Side-chain preferences of a minibinder against an alphaproteobacterial alpha/beta hydrolase

The surface covered by the binder lay across two helical stretches, and their adjoining loops, of an alpha/beta hydrolase from Alphaproteobacteria. One stretch was largely hydrophobic, interrupted by a glutamate, while the other was rich in arginine and lysine. All structures and binding outcomes were computational predictions, and none was measured.

The target sequence, possibly a single domain of the protein, was: MTTAKLFIHGVPDSPAIWRPLLAALDLGETPVAVPALPGFTASLPAGFPATKEAYAAWAVGQAEALVAAHGPIDIVGHDWGALIAQRVAMLRPDLIRSWAISNAVIEPEYRGHRIARIWNTPLLGEIFMALSKPGKLAEGLAAQGMPADIAHEEAAQWANKDKRRAILKLYRSAKGLSFEHDWARDIDKLPAQGALIWGANDPYVELSVAQRYAANTGTPLSVIDGAGHWAIAERPAEVAEALRRFWAGL

The starting design, a helical minibinder of 69 residues, was: SEELLAHYAELAENMKALYEELGGTDPELKRLLDEFRAILAKGEEADYDELYDLFFDFAEVAAEVIDNQ

The predicted pose of the binder on its target:
């Protein structure tokens, strides 16, 4: 019997970011959902406020649909998808067999990276986004080891104004990635079956953040040497092996 | 709500200051700023989605002006 899997991407990504990892995992007949965050590939739905609470509630709905068909699931998140995945597991541990997250974690001392602080600042955040060029973004991602077709596809989506609006609303709802007084208060509600998988060279959510969380919670941490923030695409075989080991031990 | 109106009023002042810092002559920045302020003047009847869209568009044009200096 196979456990259904739900993969949640982050900012500024899309479901495309999962393709290298899904190929390496080779899940066969396993039920898999790889939804796009509202507003990240299509227009932002009318009335969707794009707050962290709205994305978490949306993700609960995604998990509920899978659970209704297949029973409790494995949720996998990267970046903002990691934060959302943990929140789903906090709110609805009954839906979740396991949670595995890469390169972001709800951690009470983390105060966000420089880009998050810029995005959290009205006018400056909007100008900074407008000055960020897709071609330069694609080159930077590819230089970090992301497959070039994935890097180009991801960077091209930056032209989507609804995506940029959604990102700003999301970051501002989290005060630039500070969870100390809200989501981080519920860490003790997480199911024990969790794992951290981290690109060692992540400049946005440094390895020390993952190490601190692991030390405080006992959550296992797999470090992917030579990978940065997008370890799931930079080193998909190593990430797949870490996930397989984790799921085999459940 | 009064908090949201106050927020957008502060944005209008920041947009005006930036417009002036960039020379105070770009016609698209002026058009967007004027339209933003006109909608904001409706008070409780202001459409906040429209205000944010104008603000976002203003920032994009401002970035373009900055790039070309």
């Amino acid at each position: 019997m196979t456990t259904a899997k739900l993969f949640i991407h982050g900012v500024p990504d899309s479901p495309a970011i999962w393709r290298p990892l899904l190929a390496a995992l080779d899940l066969g007949e396993t039920p898999v959902a790889v939804p796009a965050l509202p507003g990240f590939t299509a227009s932002l739905p009318a009335g969707f406020p794009a707050t962290k609470e709205a994305y978490a509630a949306w993700a609960v709905g995604q998990a509920e649909a899978l659970v209704a068909a297949h029973g409790p699931i494995d949720i996998v998140g990267h970046d903002w998808g990691a934060l959302i995945a943990q929140r789903v597991a906090m709110l609805r541990p009954d839906l979740i067999r396991s949670w595995a997250i890469s390169n972001a974690v709800i951690e009470p001392e983390y105060r966000g990276h420089r880009i998050a602080r810029i995005w959290n600042t009205p006018l400056l955040g909007e100008i900074f986004m407008a000055l960020s060029k897709p071609g330069k973004l694609a080159e930077g991602l590819a230089a970090q080891g992301m497959p070039a077709d994935i890097a180009h596809e991801e960077a091209a989506q930056w032209a989507n104004k609804d995506k940029r609006r959604a990102i700003l609303k999301l970051y501002r709802s989290a005060k630039g990635l500070s969870f100390e007084h809200d989501w981080a208060r519920d860490i003790d509600k997480l199911p024990a079956q969790g794992a951290l998988i981290w690109g060692a060279n992540d400049p946005y959510v440094e390895l020390s953040v993952a190490q601190r969380y692991a030390a405080n919670t006992g959550t296992p941490l797999s470090v992917i040497d030579g990978a940065g923030h997008w370890a799931i695409a930079e080193r998909p075989a190593e990430v797949a092996e870490a996930l397989r080991r984790f799921w085999a031990g459940l | 709500s009064e908090e949201l109106l106050a927020h957008y009023a502060e944005l209008a002042e920041n947009m005006k200051a930036l417009y002036e810092e960039l020379g105070g002559t770009d016609p698209e920045l002026k058009r967007l700023l004027d339209e933003f302020r006109a909608i904001l003047a409706k008070g409780e009847e202001a459409d906040y989605d429209e205000l944010y869209d104008l603000f976002f568009d203003f920032a994009e044009v401002a970035a373009e002006v900055i790039d070309n200096q």

The hydrophobic stretch ran from target Thr121 to Lys133, and the basic stretch lay around target Arg165 to Lys175. Each variant was made from the best design so far, termed the incumbent, and compared with it.

1. Ile66Val, in helix 3 of the binder, was disfavored by the calculation. Neither the starting design nor this variant, shorter by a methylene group, could be placed reliably on the target, so contacts offered no explanation. The starting design remained the incumbent.

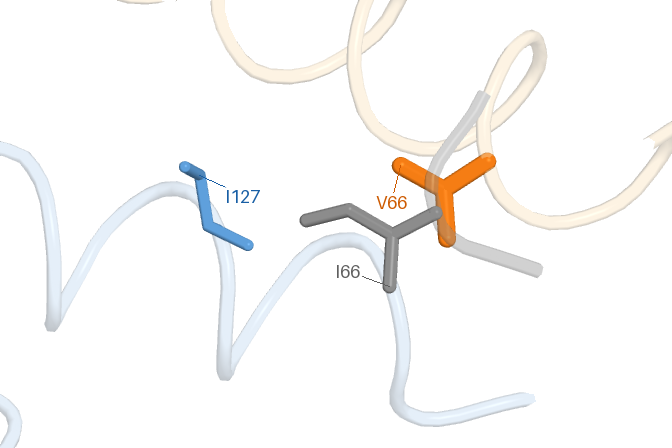
Ile66Val is shown near target Ile127, with the old side chain gray, the new one orange and the target residue blue. Only one of the repeated predictions is pictured each time, with dashes for its possible hydrogen bonds; the text counts only contacts that most of the models share.

2. Phe55Thr, also in helix 3, was strongly favored and was carried forward. Whereas the starting design had no dependable binding mode, the variant settled with Thr55 against target Leu123 and Glu126. A small polar side chain probably fitted beside this leucine and glutamate more easily than a bulky phenyl ring.

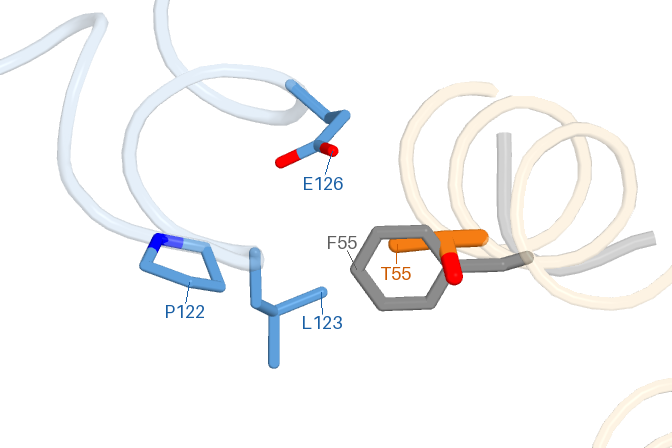
Phe55Thr is shown with target Pro122, Leu123 and Glu126.

3. Glu60Arg, a charge reversal in helix 3, was strongly disfavored. Glu60 had only grazed target Ala130 and Lys161, yet with arginine the binder's placement became uncertain. Repulsion from the target's basic stretch was a plausible cause.

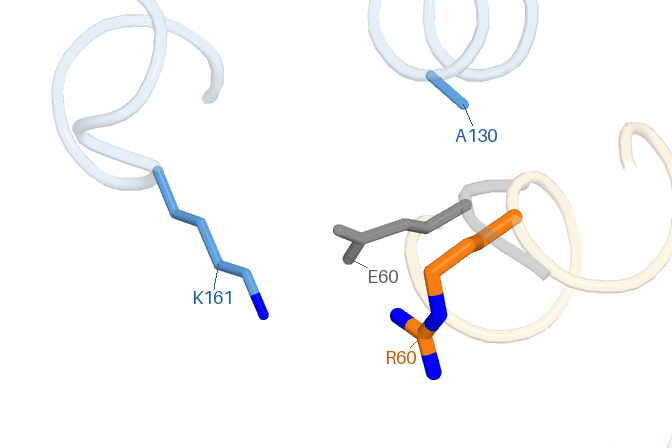
Glu60Arg is shown with target Ala130 and Lys161.

4. Asp49Gln and Asp53Trp, made together in helix 3, were heavily disfavored. Binder Asp53 had formed a salt bridge with target Arg165, against which tryptophan merely packed. Position 49 gave up a marginal contact with target Lys169, and binder Tyr52 lost its hydrogen bond to that lysine's backbone. Removing negative charge beside a basic surface may have mattered, although the edits could not be judged separately.

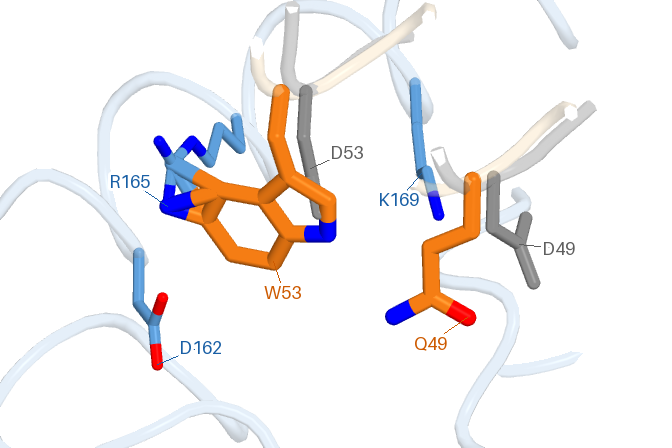
Asp53Trp and Asp49Gln are shown with target Asp162, Arg165 and Lys169.

5. Pairing Leu11Ile in helix 1 with Asp53Tyr in helix 3 was also strongly disfavored. Ile11 retained leucine's contact with target Pro122 but not with Leu123, which binder Asn14 now touched. At position 53, packing again replaced the salt bridge to target Arg165, and the hydrogen bond from binder Tyr52 to target Lys169 disappeared. The parallel with variant 4 suggested, without proving, that an aromatic residue suited position 53 poorly.

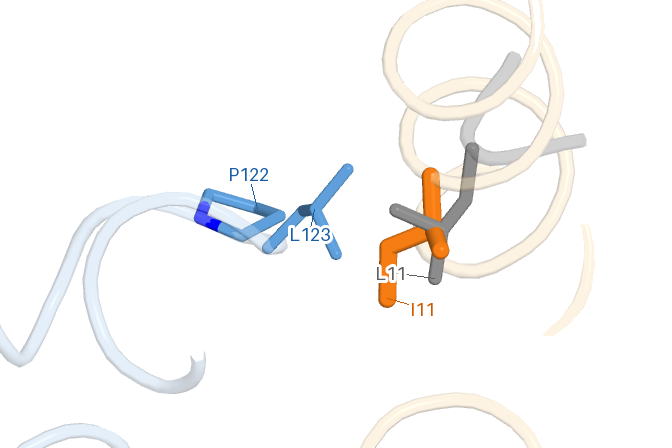
Leu11Ile is shown with target Pro122 and Leu123.

6. Thr55Ser left the ranking essentially unchanged, and the incumbent kept threonine. Serine lost the packing against target Leu123 but stayed against Glu126 and hydrogen-bonded to it. Helix 1 gained contacts with target Pro122 and Arg172, while binder Tyr52 lost its bond to the Lys169 backbone. These gains and losses apparently balanced.

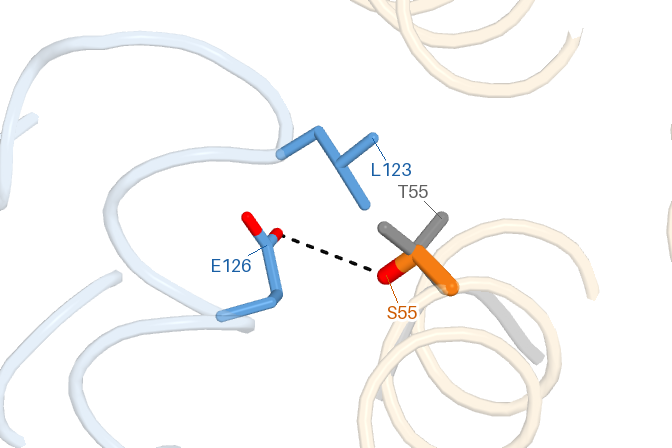
Thr55Ser is shown with target Leu123 and Glu126.

7. Leu5Gln in helix 1, combined with Thr55Ile, was disfavored. Position 5 made no persistent target contact in either form, and isoleucine, like threonine, lay against target Leu123 and Glu126. Elsewhere, binder Phe56 reached target Lys161, but helix 1 lost contacts with Pro122 and Leu123, and binder Tyr52 lost its bond to the Arg165 backbone. A larger side chain without a hydroxyl may have suited position 55 less well, though Leu5Gln could have contributed.

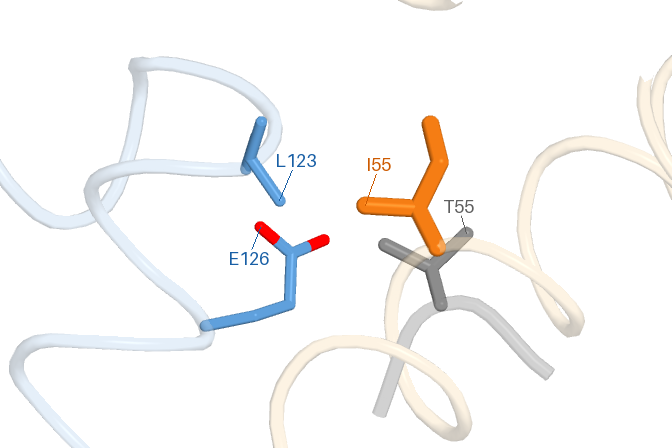
Thr55Ile is shown with target Leu123 and Glu126.

8. Ile66Val, now made in the Thr55 background, was disfavored by a wide margin. Isoleucine had brushed target Ile127 and Leu131, whereas valine made no lasting contact. The shorter side chain presumably fell short of this hydrophobic patch, but so light a contact did not fully explain the size of the effect.

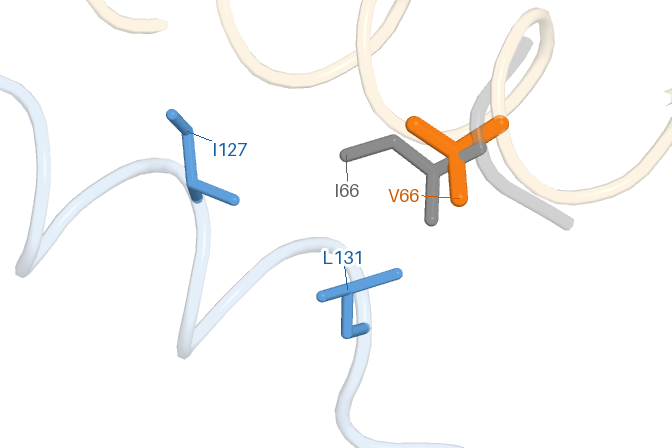
Ile66Val is shown with target Ile127 and Leu131.

9. Tyr52Arg, in helix 3, was strongly disfavored by the calculation. Tyrosine had rested against target Arg165 and Lys169 and hydrogen-bonded to their backbones, whereas the variant had no reliable bound arrangement. Exchanging an aromatic ring for a positive charge among basic residues probably both removed packing and added repulsion.

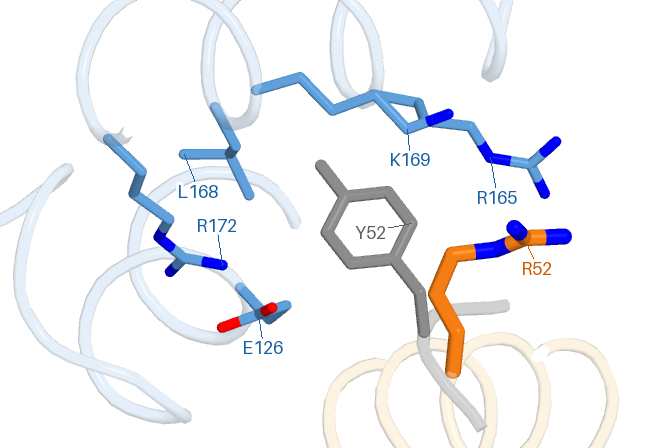
Tyr52Arg is shown with target Glu126, Arg165, Leu168, Lys169 and Arg172.

10. Phe56Asp, one helical turn further along, was heavily disfavored. The phenyl ring had nestled among target Glu126, Arg164, Arg165 and Leu168. Aspartate surrendered that packing and brought a negative charge close to Glu126, which was likely repulsive. Binder Phe58 took up contact with target Leu123 as Thr55 lost it, and binder Tyr52 no longer bonded to the Arg165 backbone.

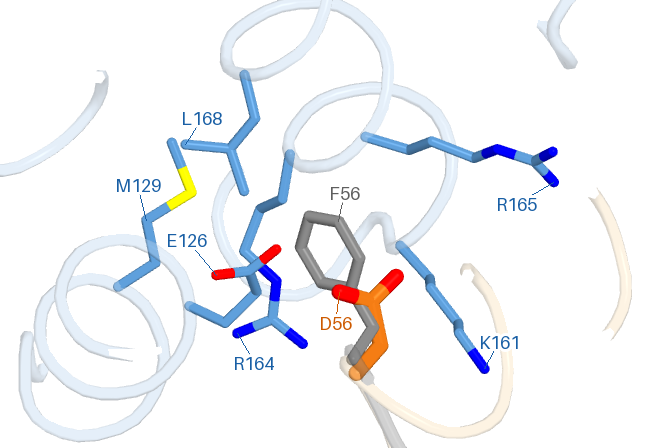
Phe56Asp is shown with target residues including Glu126, Arg164, Arg165 and Leu168.

11. Phe56His and Ala63Leu, both in helix 3, were strongly disfavored as a pair. Ala63 had sat against target Ala130 and Leu131, and Phe56 between the two stretches, but the variant could not be positioned with confidence. The smaller, more polar ring, crowding by leucine, or both could have been responsible.

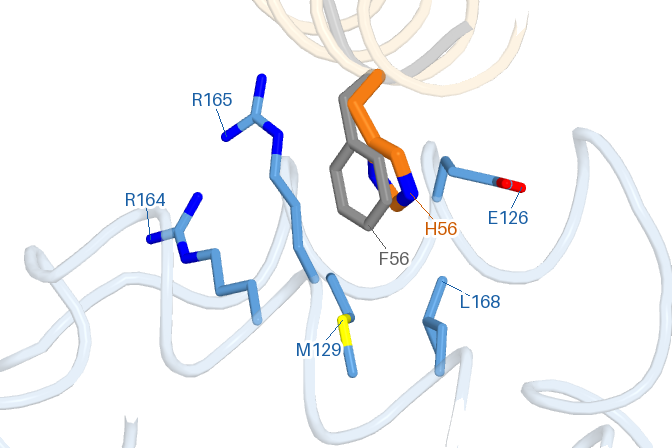
Phe56His is overlaid on the incumbent's pose, with target Glu126, Met129, Arg164, Arg165 and Leu168.

12. Phe56Asn alone was likewise strongly disfavored. No well-defined complex was predicted, suggesting that a small neutral amide could not replace the ring's packing against target Leu168 and the neighboring charged side chains.

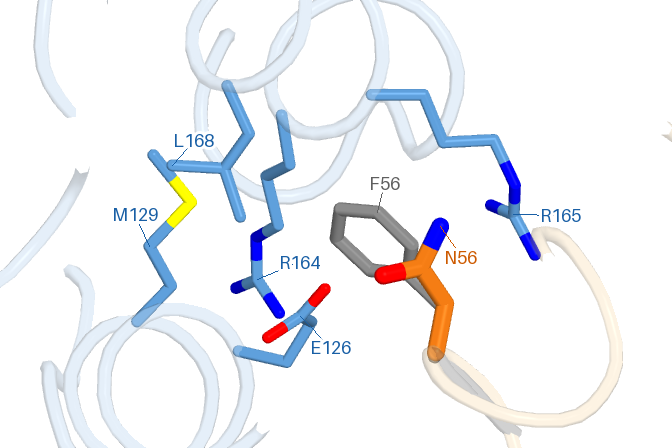
Phe56Asn is overlaid on the incumbent's pose, with target Glu126, Met129, Arg164, Arg165 and Leu168.

13. Glu45Asp, in the binder loop preceding helix 3, was neither favored nor disfavored, and the incumbent stood. Neither side chain engaged the target consistently and the charge was conserved, which probably explained the tolerance.

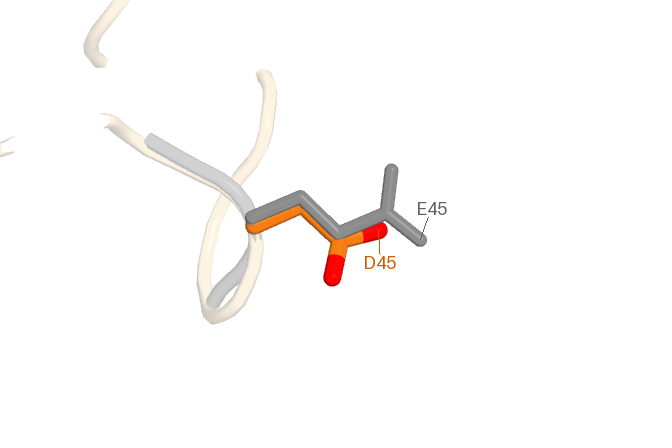
Glu45Asp is shown with no target residue close enough to be drawn.

14. Phe56Leu was disfavored by a large margin. Leucine still touched target Glu126 and Arg165 and added Lys161, but it lost Arg164 and Leu168, while binder Tyr52 lost its bond to the Arg165 backbone. Hydrophobicity alone therefore seemed insufficient without the reach and flat face of a large ring.

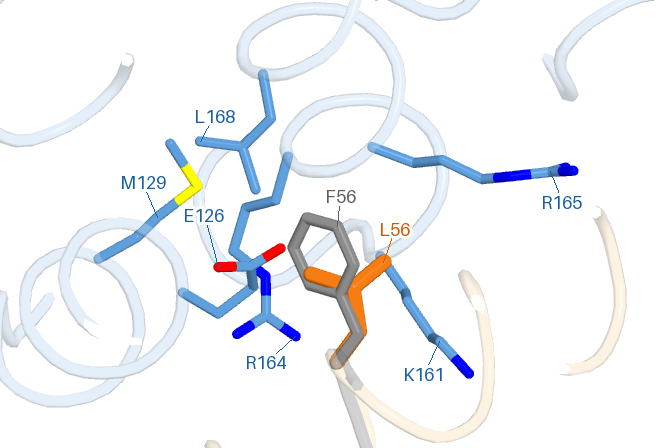
Phe56Leu is shown with target residues including Glu126, Lys161, Arg165 and Leu168.

15. Asp53Leu together with Asp57Thr, in helix 3, was strongly disfavored. Each aspartate had formed a salt bridge with target Arg165, and without them the binding mode became uncertain. As in variants 4 and 5, lost charge complementarity was a reasonable inference, although neither aspartate was ever changed alone.

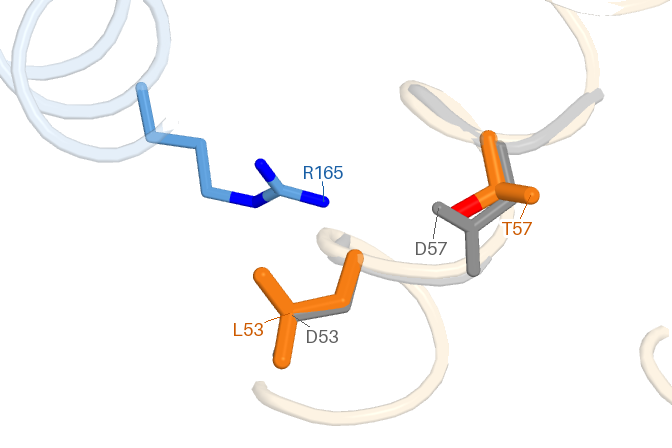
Asp53Leu and Asp57Thr are overlaid on the incumbent's pose, with target Arg165.

16. Phe56Trp was favored by the calculation, and this variant became the incumbent. The indole kept phenylalanine's contacts with target Glu126, Arg164, Arg165 and Leu168 and extended to Met129, while binder Ile66 now packed against target Leu131. This broader packing apparently outweighed the loss of binder Tyr52's hydrogen bonds to the target backbone and of Thr55's contact with Leu123.

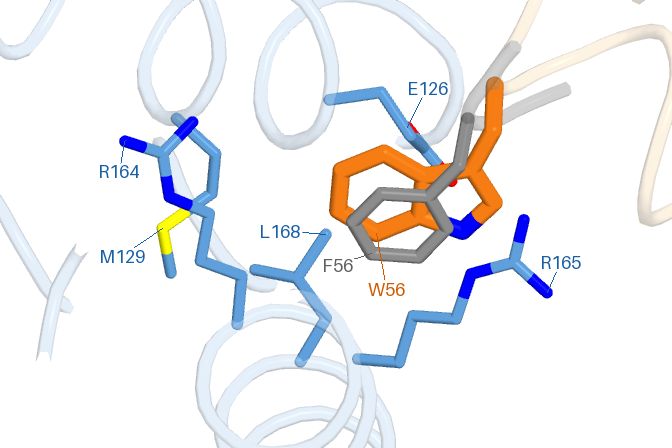
Phe56Trp is shown with target Glu126, Met129, Arg164, Arg165 and Leu168.

17. Leu11Ala in helix 1 and Asp67Glu in helix 3 were jointly favored, and both were retained. Ala11 kept contact with target Pro122 but released Leu123. The longer Glu67 preserved aspartate's salt bridge to target Lys133 and added packing against Leu131. Binder His7 gained contact with target Arg172, and Glu10 and Asn14 with Pro122, perhaps because alanine let helix 1 settle differently. Binder Asp53 lost its salt bridge to Arg165, and Trp56 its contact with Arg164. Neither edit could be credited alone.

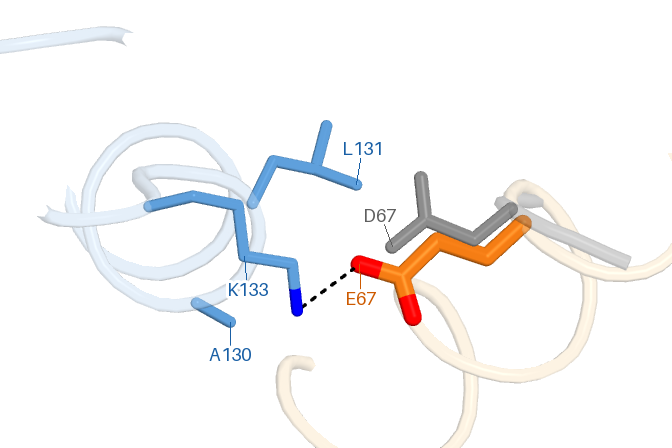
Asp67Glu is shown with target Ala130, Leu131 and Lys133.

Variant 17, carrying Leu11Ala, Phe55Thr, Phe56Trp and Asp67Glu, was the best design overall. It was strongly favored over the start and had a confidently predicted interface. Its sequence was: SEELLAHYAEAAENMKALYEELGGTDPELKRLLDEFRAILAKGEEADYDELYDLTWDFAEVAAEVIENQ

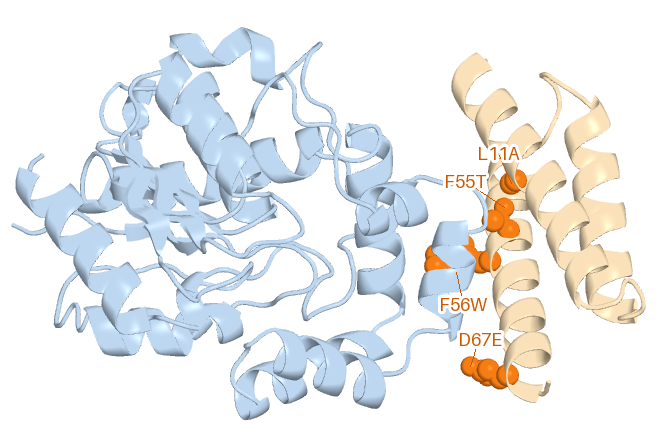
The final complex is shown with the target pale blue, the binder pale orange and the side chains that differ from the start as orange spheres.

Taken together, the predictions favored an interface carried by binder helix 3, with a small hydroxyl-bearing residue at position 55 beside target Glu126 and a large aromatic, preferably tryptophan, at 56. They preferred tyrosine to arginine at 52, and isoleucine to valine at 66. Binder Phe58, Ala59 and Ala63 covered the hydrophobic stretch, with support from helix 1 along target Pro122, Leu123 and Ile127. Alanine at 11 and glutamate at 67, the latter facing target Lys133, were favored in combination.

The calculation argued against bulk at binder position 55, against smaller polar or aliphatic residues at 56, and against arginine at 52 or 60 near the target's basic stretch. It also disfavored every variant that replaced Asp53, so keeping acidic residues near target Arg165 appeared prudent, even though the best design did without that salt bridge.